Nanobody design against ribonuclease VapC22

VapC22 is a bacterial ribonuclease of the VapC toxin family. The site considered here combines helices and loops, with a largely hydrophobic surface bordered by polar and charged residues.

Target sequence: MKLPLCLQVQMMKYLLDTHILLWAASDSPKLNLAIRQILENKNNELYFSVVNIWEIAIKKSIGKLHLPIPTSAFRRLLLENGYRELAITGTHAMATETLPFIHNDPFDRMLIAQAQQEGLLLLSADSKVQAYGDCVAKI

Starting nanobody sequence: EVQLVESGGGLVQPGRSLTLSCAASGFTVSKYNMGWYRQAPGKQRELVAAIFHRFKYYADSVKGRFTISRDNAKNSIYLQMNSLRPEDTALYYCAASEDLGFDYKYWGQGTQVTVSS

Structure prediction before any mutation:
Amino acid sequence: MKLPLCLQVQMMKYLLDTHILLWAASDSPKLNLAIRQILENKNNELYFSVVNIWEIAIKKSIGKLHLPIPTSAFRRLLLENGYRELAITGTHAMATETLPFIHNDPFDRMLIAQAQQEGLLLLSADSKVQAYGDCVAKI
Amino acid sequence: EVQLVESGGGLVQPGRSLTLSCAASGFTVSKYNMGWYRQAPGKQRELVAAIFHRFKYYADSVKGRFTISRDNAKNSIYLQMNSLRPEDTALYYCAASEDLGFDYKYWGQGTQVTVSS
Repeated sequence: MKLPLCLQVQMMKYLLDTHILLWAASDSPKLNLAIRQILENKNNELYFSVVNIWEIAIKKSIGKLHLPIPTSAFRRLLLENGYRELAITGTHAMATETLPFIHNDPFDRMLIAQAQQEGLLLLSADSKVQAYGDCVAKI
Repeated sequence: EVQLVESGGGLVQPGRSLTLSCAASGFTVSKYNMGWYRQAPGKQRELVAAIFHRFKYYADSVKGRFTISRDNAKNSIYLQMNSLRPEDTALYYCAASEDLGFDYKYWGQGTQVTVSS
């Protein structure tokens, strides 16, 4: 029996760190070509986490992030444009306990734990995040 | 040198329409996060609409009545204002930023919109 040749479409699931998420929403020139290709491939599933939203809200409230639109509007726009939201679970929180202490940013540590637990590839331009290995896309 | 020049303001009656234009020079509008702000006398400046990449934002007070758009060939953005109300009376500013994570860096001089009988 001869199997037909099919166009193989591999759907990959990506979780974006907060900087990549903001750059993606604005099509920032800071996005490198590899990241742009991932974001533009309609076969990929793109996720943001409640952690991203929490980080944005905290940093706006303390003056460390200058996002001109409300955080609630930013979240709604992501959902309307096909991004999927990942909630924080107790399993995610507990998983941060055993992460190697390569990086000390609690937002990034939670994102790494979520990516590992949910089988997602974390997009980050931070070399300390990338040092965590298989859960982080090599870009 | 970055410049933003607004035009299209004027005096109109309630319920009518007006189109504001913002011509940009010194940068390409498709590469920038663009927004329209307004400031009425004695009030704080407020973001009315923004366009960045493929996303558009509207303040609740104007959603459904105003539309922001971009024309890359003319290096311009527009604000179509329909069903105008007296509370839309304000000086309208165009603004631009390279990155969504930063407040708008570049501002026009503004164009006055007055809605009254």

All structures and outcomes here were predicted by computation, and none was measured experimentally. Numbering runs sequentially along each chain and follows no antibody scheme.

The starting nanobody met the target mainly through its CDR2 and CDR3 loops. CDR2 lay against target A25 to D27 and the surface running from I69 to N81, while CDR3 reached target K30, H66 to P68, and F74. Each variant carried two mutations in the binder and was compared with its parent, the best design up to then, called the incumbent.

The first variant combined F55L and G101T. Binder F55, in CDR2, had packed against target A25, L77 and N81, and G101, in CDR3, had shared a backbone hydrogen bond with target H66. The predicted effect was strongly negative, and no reliable complex emerged. Leucine may cover too little surface, or threonine may restrict a backbone that needed glycine's freedom.

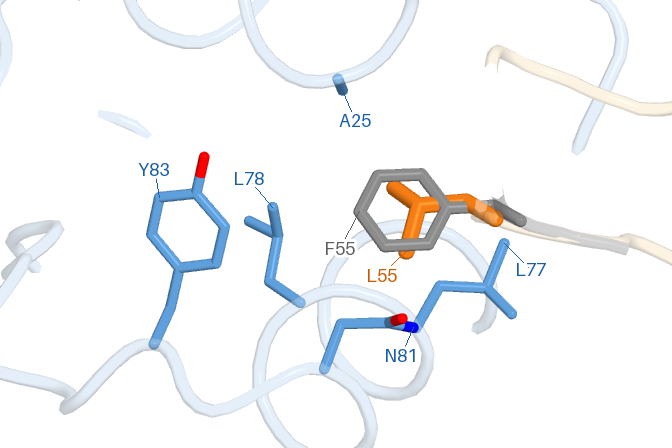
F55L is shown near target A25, L77 and N81, with the old side chain in gray, the new one in orange and target residues in blue. Throughout, dashed lines are the polar contacts of just the one model drawn; the text counts only contacts that most of the models share.

Next, F55L was paired with G101S, altering the same CDR2 ring and the same glycine beside target H66. This variant was far inferior by the score and also lacked a dependable pose. Using the smaller, unbranched serine did not rescue the pair, which cast suspicion on the shared F55L, although position 101 might not accept either side chain.

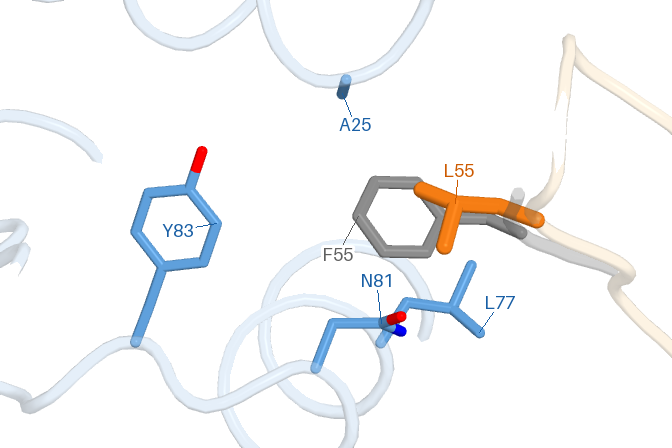
F55L is shown with target A25, L77, N81 and Y83.

Y57V and D99Y replaced a CDR2 tyrosine resting on target I69, P70 and A73 and a CDR3 aspartate that formed a salt bridge with target K30. The variant underperformed badly in silico, leaving the starting design as incumbent. Its placement was too uncertain to read contacts from. Valine probably could not span the tyrosine's patch, but the loss of the charge pair may also have mattered.

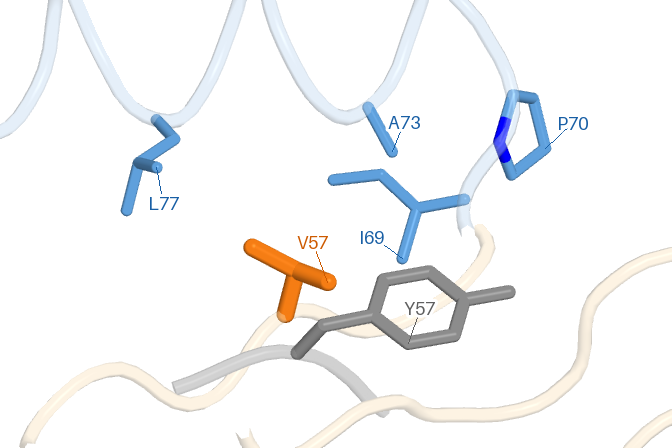
Y57V is shown beside target I69, P70, A73 and L77.

D99K and L100A changed neighbors in CDR3: the aspartate paired with target K30, and a leucine lying against target L67 and F74. The predicted effect was positive, and the variant became the incumbent. Binder K99 lay against target D27, formed a salt bridge with it and made a backbone hydrogen bond to target S26. Binder A100 only grazed target S28, P29 and K30, and framework L47 lost its contact with target I69. The loop seems to have shifted, trading hydrophobic packing for a polar anchor, though the share due to each mutation is unknown.

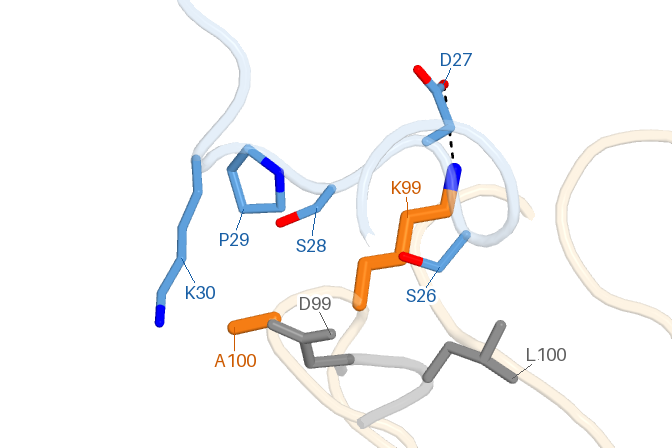
L100A and D99K are shown by target S26 to K30, with the old binder laid onto the new pose.

On this background, F102Q and Y104L replaced two CDR3 aromatics. Binder F102 now sat against target S26, L67 and P68, and binder Y104 against target P68. The variant was far inferior by the score, with no trustworthy pose. Flat rings pack well on proline, and removing both plausibly left this target loop poorly covered.

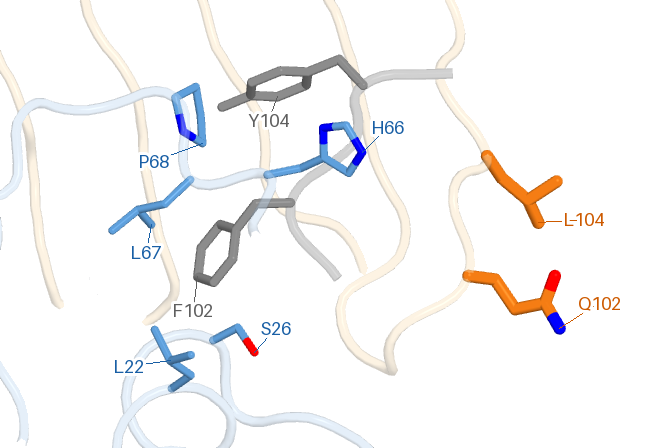
F102Q and Y104L are shown near target S26, L67 and P68, with the variant laid onto the earlier design's pose.

R54T came with K99N. Binder R54, in CDR2, had hydrogen bonded to the backbone of target N81, while K99 held target S26 and D27. The pair underperformed the incumbent in silico. Binder T54 still hydrogen bonded to target N81, but N99 only brushed target S28 and P29. Binder A100 took over a backbone bond to target S26, and binder F52 lost target I69. The missing salt bridge is a likely cost, which added packing on target L22 and L78 apparently did not offset.

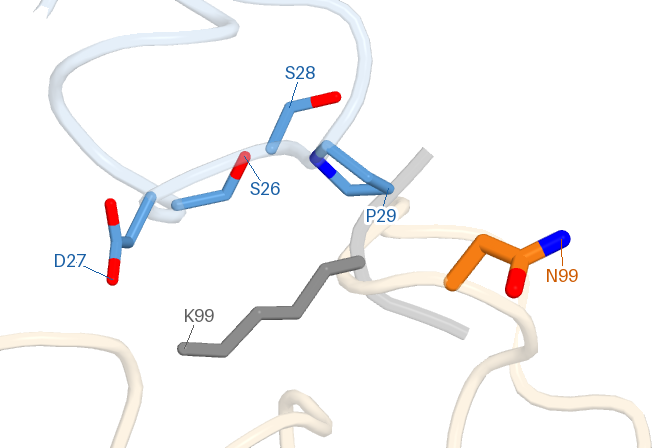
K99N is shown beside target S26, D27, S28 and P29.

F55I and Y57W altered the CDR2 rings that covered target A25, L77 and N81 and target I69, P70 and A73, respectively. The predicted effect was strongly negative, and the binder could not be placed with confidence. Both replacements are hydrophobic, so shape may have been the problem: isoleucine branches close to the backbone, and tryptophan needs more room than tyrosine.

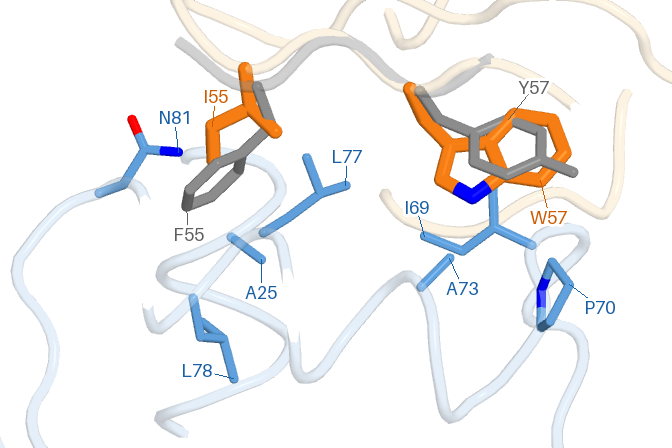
Y57W and F55I are shown near target A25, I69, P70 and L77, with the variant laid onto the earlier design's pose.

R54K and D103E both preserved charge. The arginine had bonded to the backbone of target N81, and the CDR3 aspartate by now made only marginal contact with target H66. The variant was superior by the score and became the incumbent, retaining D99K and L100A. Binder E103 packed against target H66, whereas K54 scarcely reached target N81. Glutamate's extra methylene may have supplied useful reach, but neither mutation was tested alone.

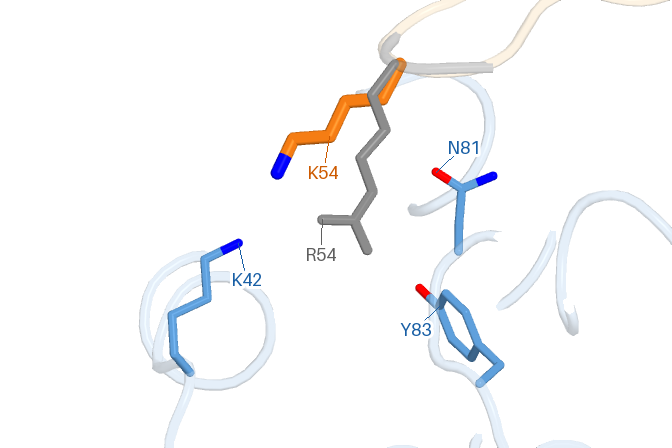
R54K is shown with target K42, N81 and Y83.

H53R and F55I were then made in CDR2, where the histidine had lain along target A25, S26 and D27 and the phenylalanine against target A25, L77 and N81. In silico, the variant underperformed by a wide margin. There was no reliable structure to explain why, though the result fitted the earlier losses that accompanied replacement of binder F55.

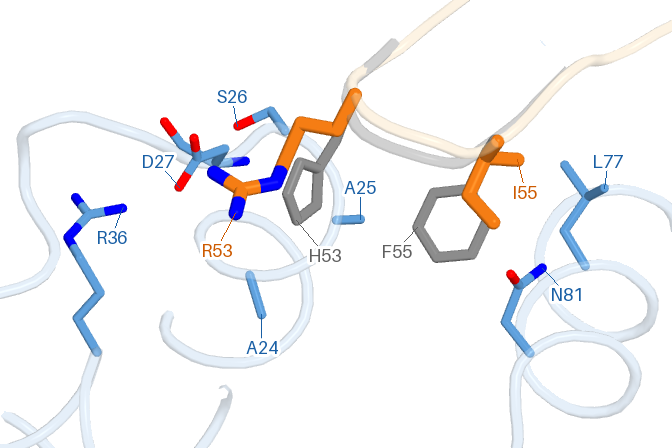
F55I and H53R are shown near target A25, D27, L77 and N81, with the variant laid onto the earlier design's pose.

Y57R and K99D put a charge in place of the ring on target I69, P70 and A73 and restored aspartate where lysine had paired with target D27. The predicted effect was strongly negative, with no credible pose. Arginine probably suited the nonpolar patch poorly, and aspartate could not have kept the salt bridge to target D27.

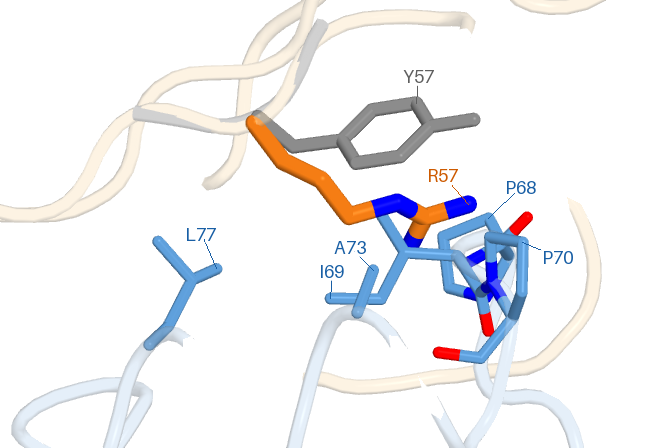
Y57R is shown near target I69, P70 and A73, with the variant laid onto the earlier design's pose.

H53K and K99H exchanged the residue types at two binder positions that both touched target S26 and D27. By the score, the result was far inferior. Binder K53 formed a salt bridge with target D27, but no longer packed on target A25 or S26 and came near the like charge of target R36. Binder H99 rested on target P29, and target A25 lost binder F52 while gaining F102. Moving the salt bridge to CDR2 apparently did not make up for the original packing and backbone bond.

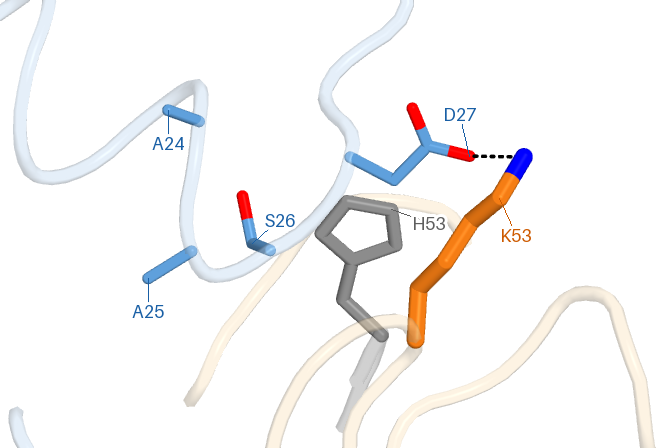
H53K is shown beside target A24, A25, S26 and D27.

H53R and Y104W enlarged the histidine on target A25 to D27 and the tyrosine on target P68. This variant greatly underperformed in silico. Binder R53 nevertheless made salt bridges with target D27 and E40 and a backbone hydrogen bond with target A25, and W104 stayed on target P68. The nearby positive charge of target R36 and the loss of binder F52's contact with target A25 are possible costs, but the contacts do not clearly explain so large a drop.

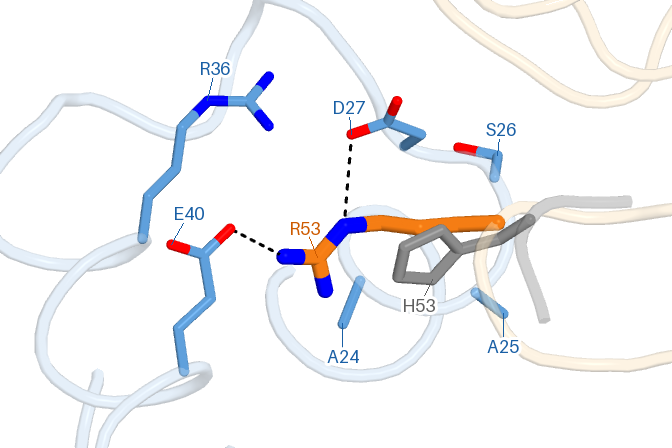
H53R is shown with target A25, D27, R36 and E40.

Y57K and F102L removed an aromatic ring from each loop. The tyrosine had covered target I69, P70 and A73, and the phenylalanine in this incumbent touched target L22, S26, L67 and P68. A large negative effect was predicted, and the pose was unresolved. Like the other replacements for binder Y57, lysine may have failed to reproduce the ring's fit, although F102L could have contributed.

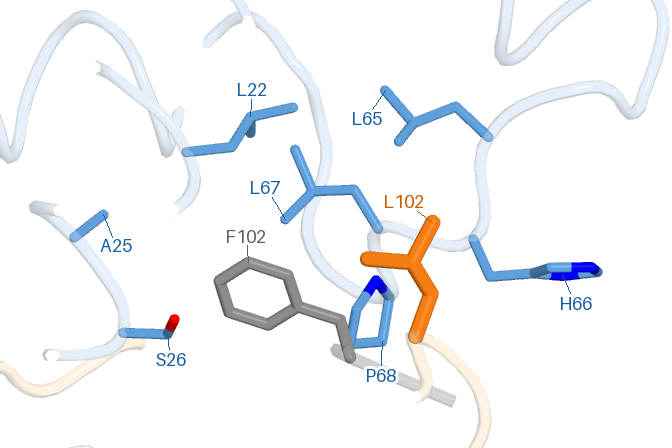
F102L is shown near target L22, S26, L67 and P68, with the variant laid onto the earlier design's pose.

F102L was also combined with K54Y, changing the same CDR3 ring along with a lysine that only skimmed target N81. The variant was far inferior by the score. Binder L102 kept target L22, S26 and L67 but lost P68, and binder Y54 settled on target A24. Binder F52 and H53 both lost packing on target A25, and H53 on target S26 too, though it gained a hydrogen bond to target D27. Salt bridges appeared from framework D60 and K63 to target R76 and E80. These polar gains seemingly counted for less than the central packing given up.

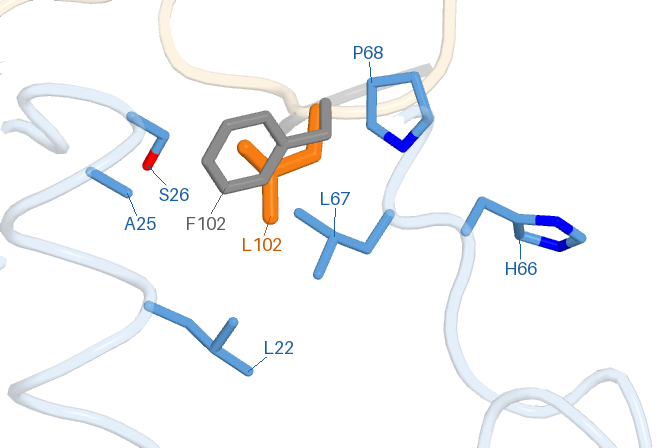
F102L is shown among target L22, S26, H66, L67 and P68.

K56I and K99L made two lysines hydrophobic, one in CDR2 that hardly reached target L77 and the one engaging target S26 and D27. The predicted effect was negative. Binder I56 remained marginal, while L99 kept the backbone bond to target S26 but lost target D27. This suggests that the lysine side chain at 99 was useful in itself, although binder F52 also lost its contact with target A25.

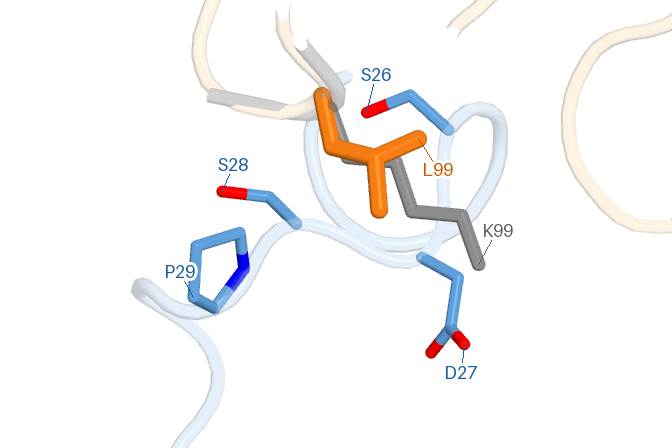
K99L is shown beside target S26, D27, S28 and P29.

N33L and H53G replaced a CDR1 asparagine in light contact with target S26 and the histidine along target A25 to D27. The variant underperformed heavily in silico. Binder L33 reached target P68, binder F52 added target S26 and F74, and binder F55 added target L78, but G53 kept only a trace of the histidine's contacts. Losing that side chain, perhaps with added loop flexibility, probably outweighed the new packing.

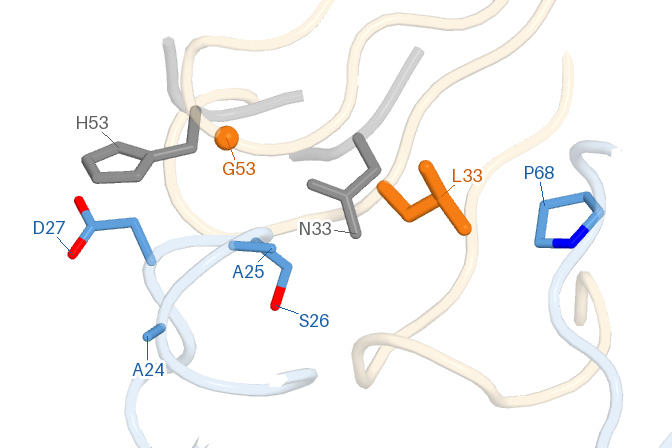
H53G and N33L are shown with target A24 to D27 and P68.

The best design overall carried R54K, D99K, L100A and D103E. It was far superior to the starting nanobody by the score, and its interface was predicted with confidence.

Final nanobody sequence: EVQLVESGGGLVQPGRSLTLSCAASGFTVSKYNMGWYRQAPGKQRELVAAIFHKFKYYADSVKGRFTISRDNAKNSIYLQMNSLRPEDTALYYCAASEKAGFEYKYWGQGTQVTVSS

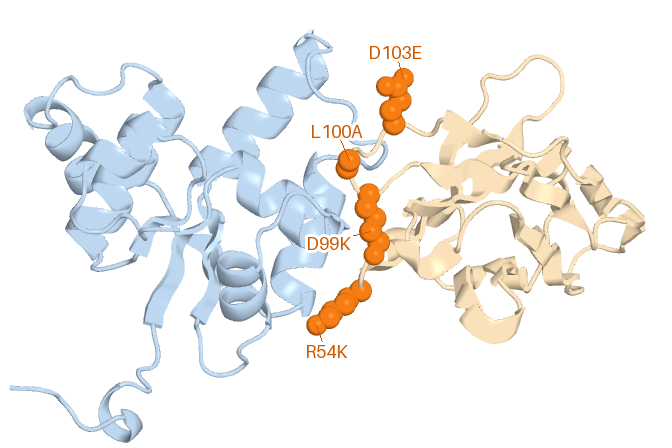
The whole final complex is shown with the target in pale blue, the binder in pale orange and the side chains that differ from the start as orange spheres.

Against this target, the predictions favor an aromatic core with a well-placed charge beside it, with the caveat that every mutation was judged as part of a pair. In CDR2, that means binder F52 on target A25, I69 and L77, binder H53 along target A25 to D27, binder F55 on target A25, L77 and N81, and binder Y57 on target I69, P70 and A73. In CDR3, binder F102 covers target L22, S26, L67 and P68, with binder Y104 and framework L47 also on that proline. Around this core, the favored combination is lysine at binder position 99 to pair with target D27, a small alanine at 100, glutamate at 103 to reach target H66, and lysine at 54.

The predictions disfavor replacing binder F55 or Y57, even with other hydrophobic residues, since no variant that did so kept a reliable pose. They also weigh against shrinking binder F102, giving up the lysine at 99, and exchanging H53 for glycine or for a long positive side chain near target R36. Designs that preserved the packing around target A25 and P68 were favored over those that gained salt bridges at its expense.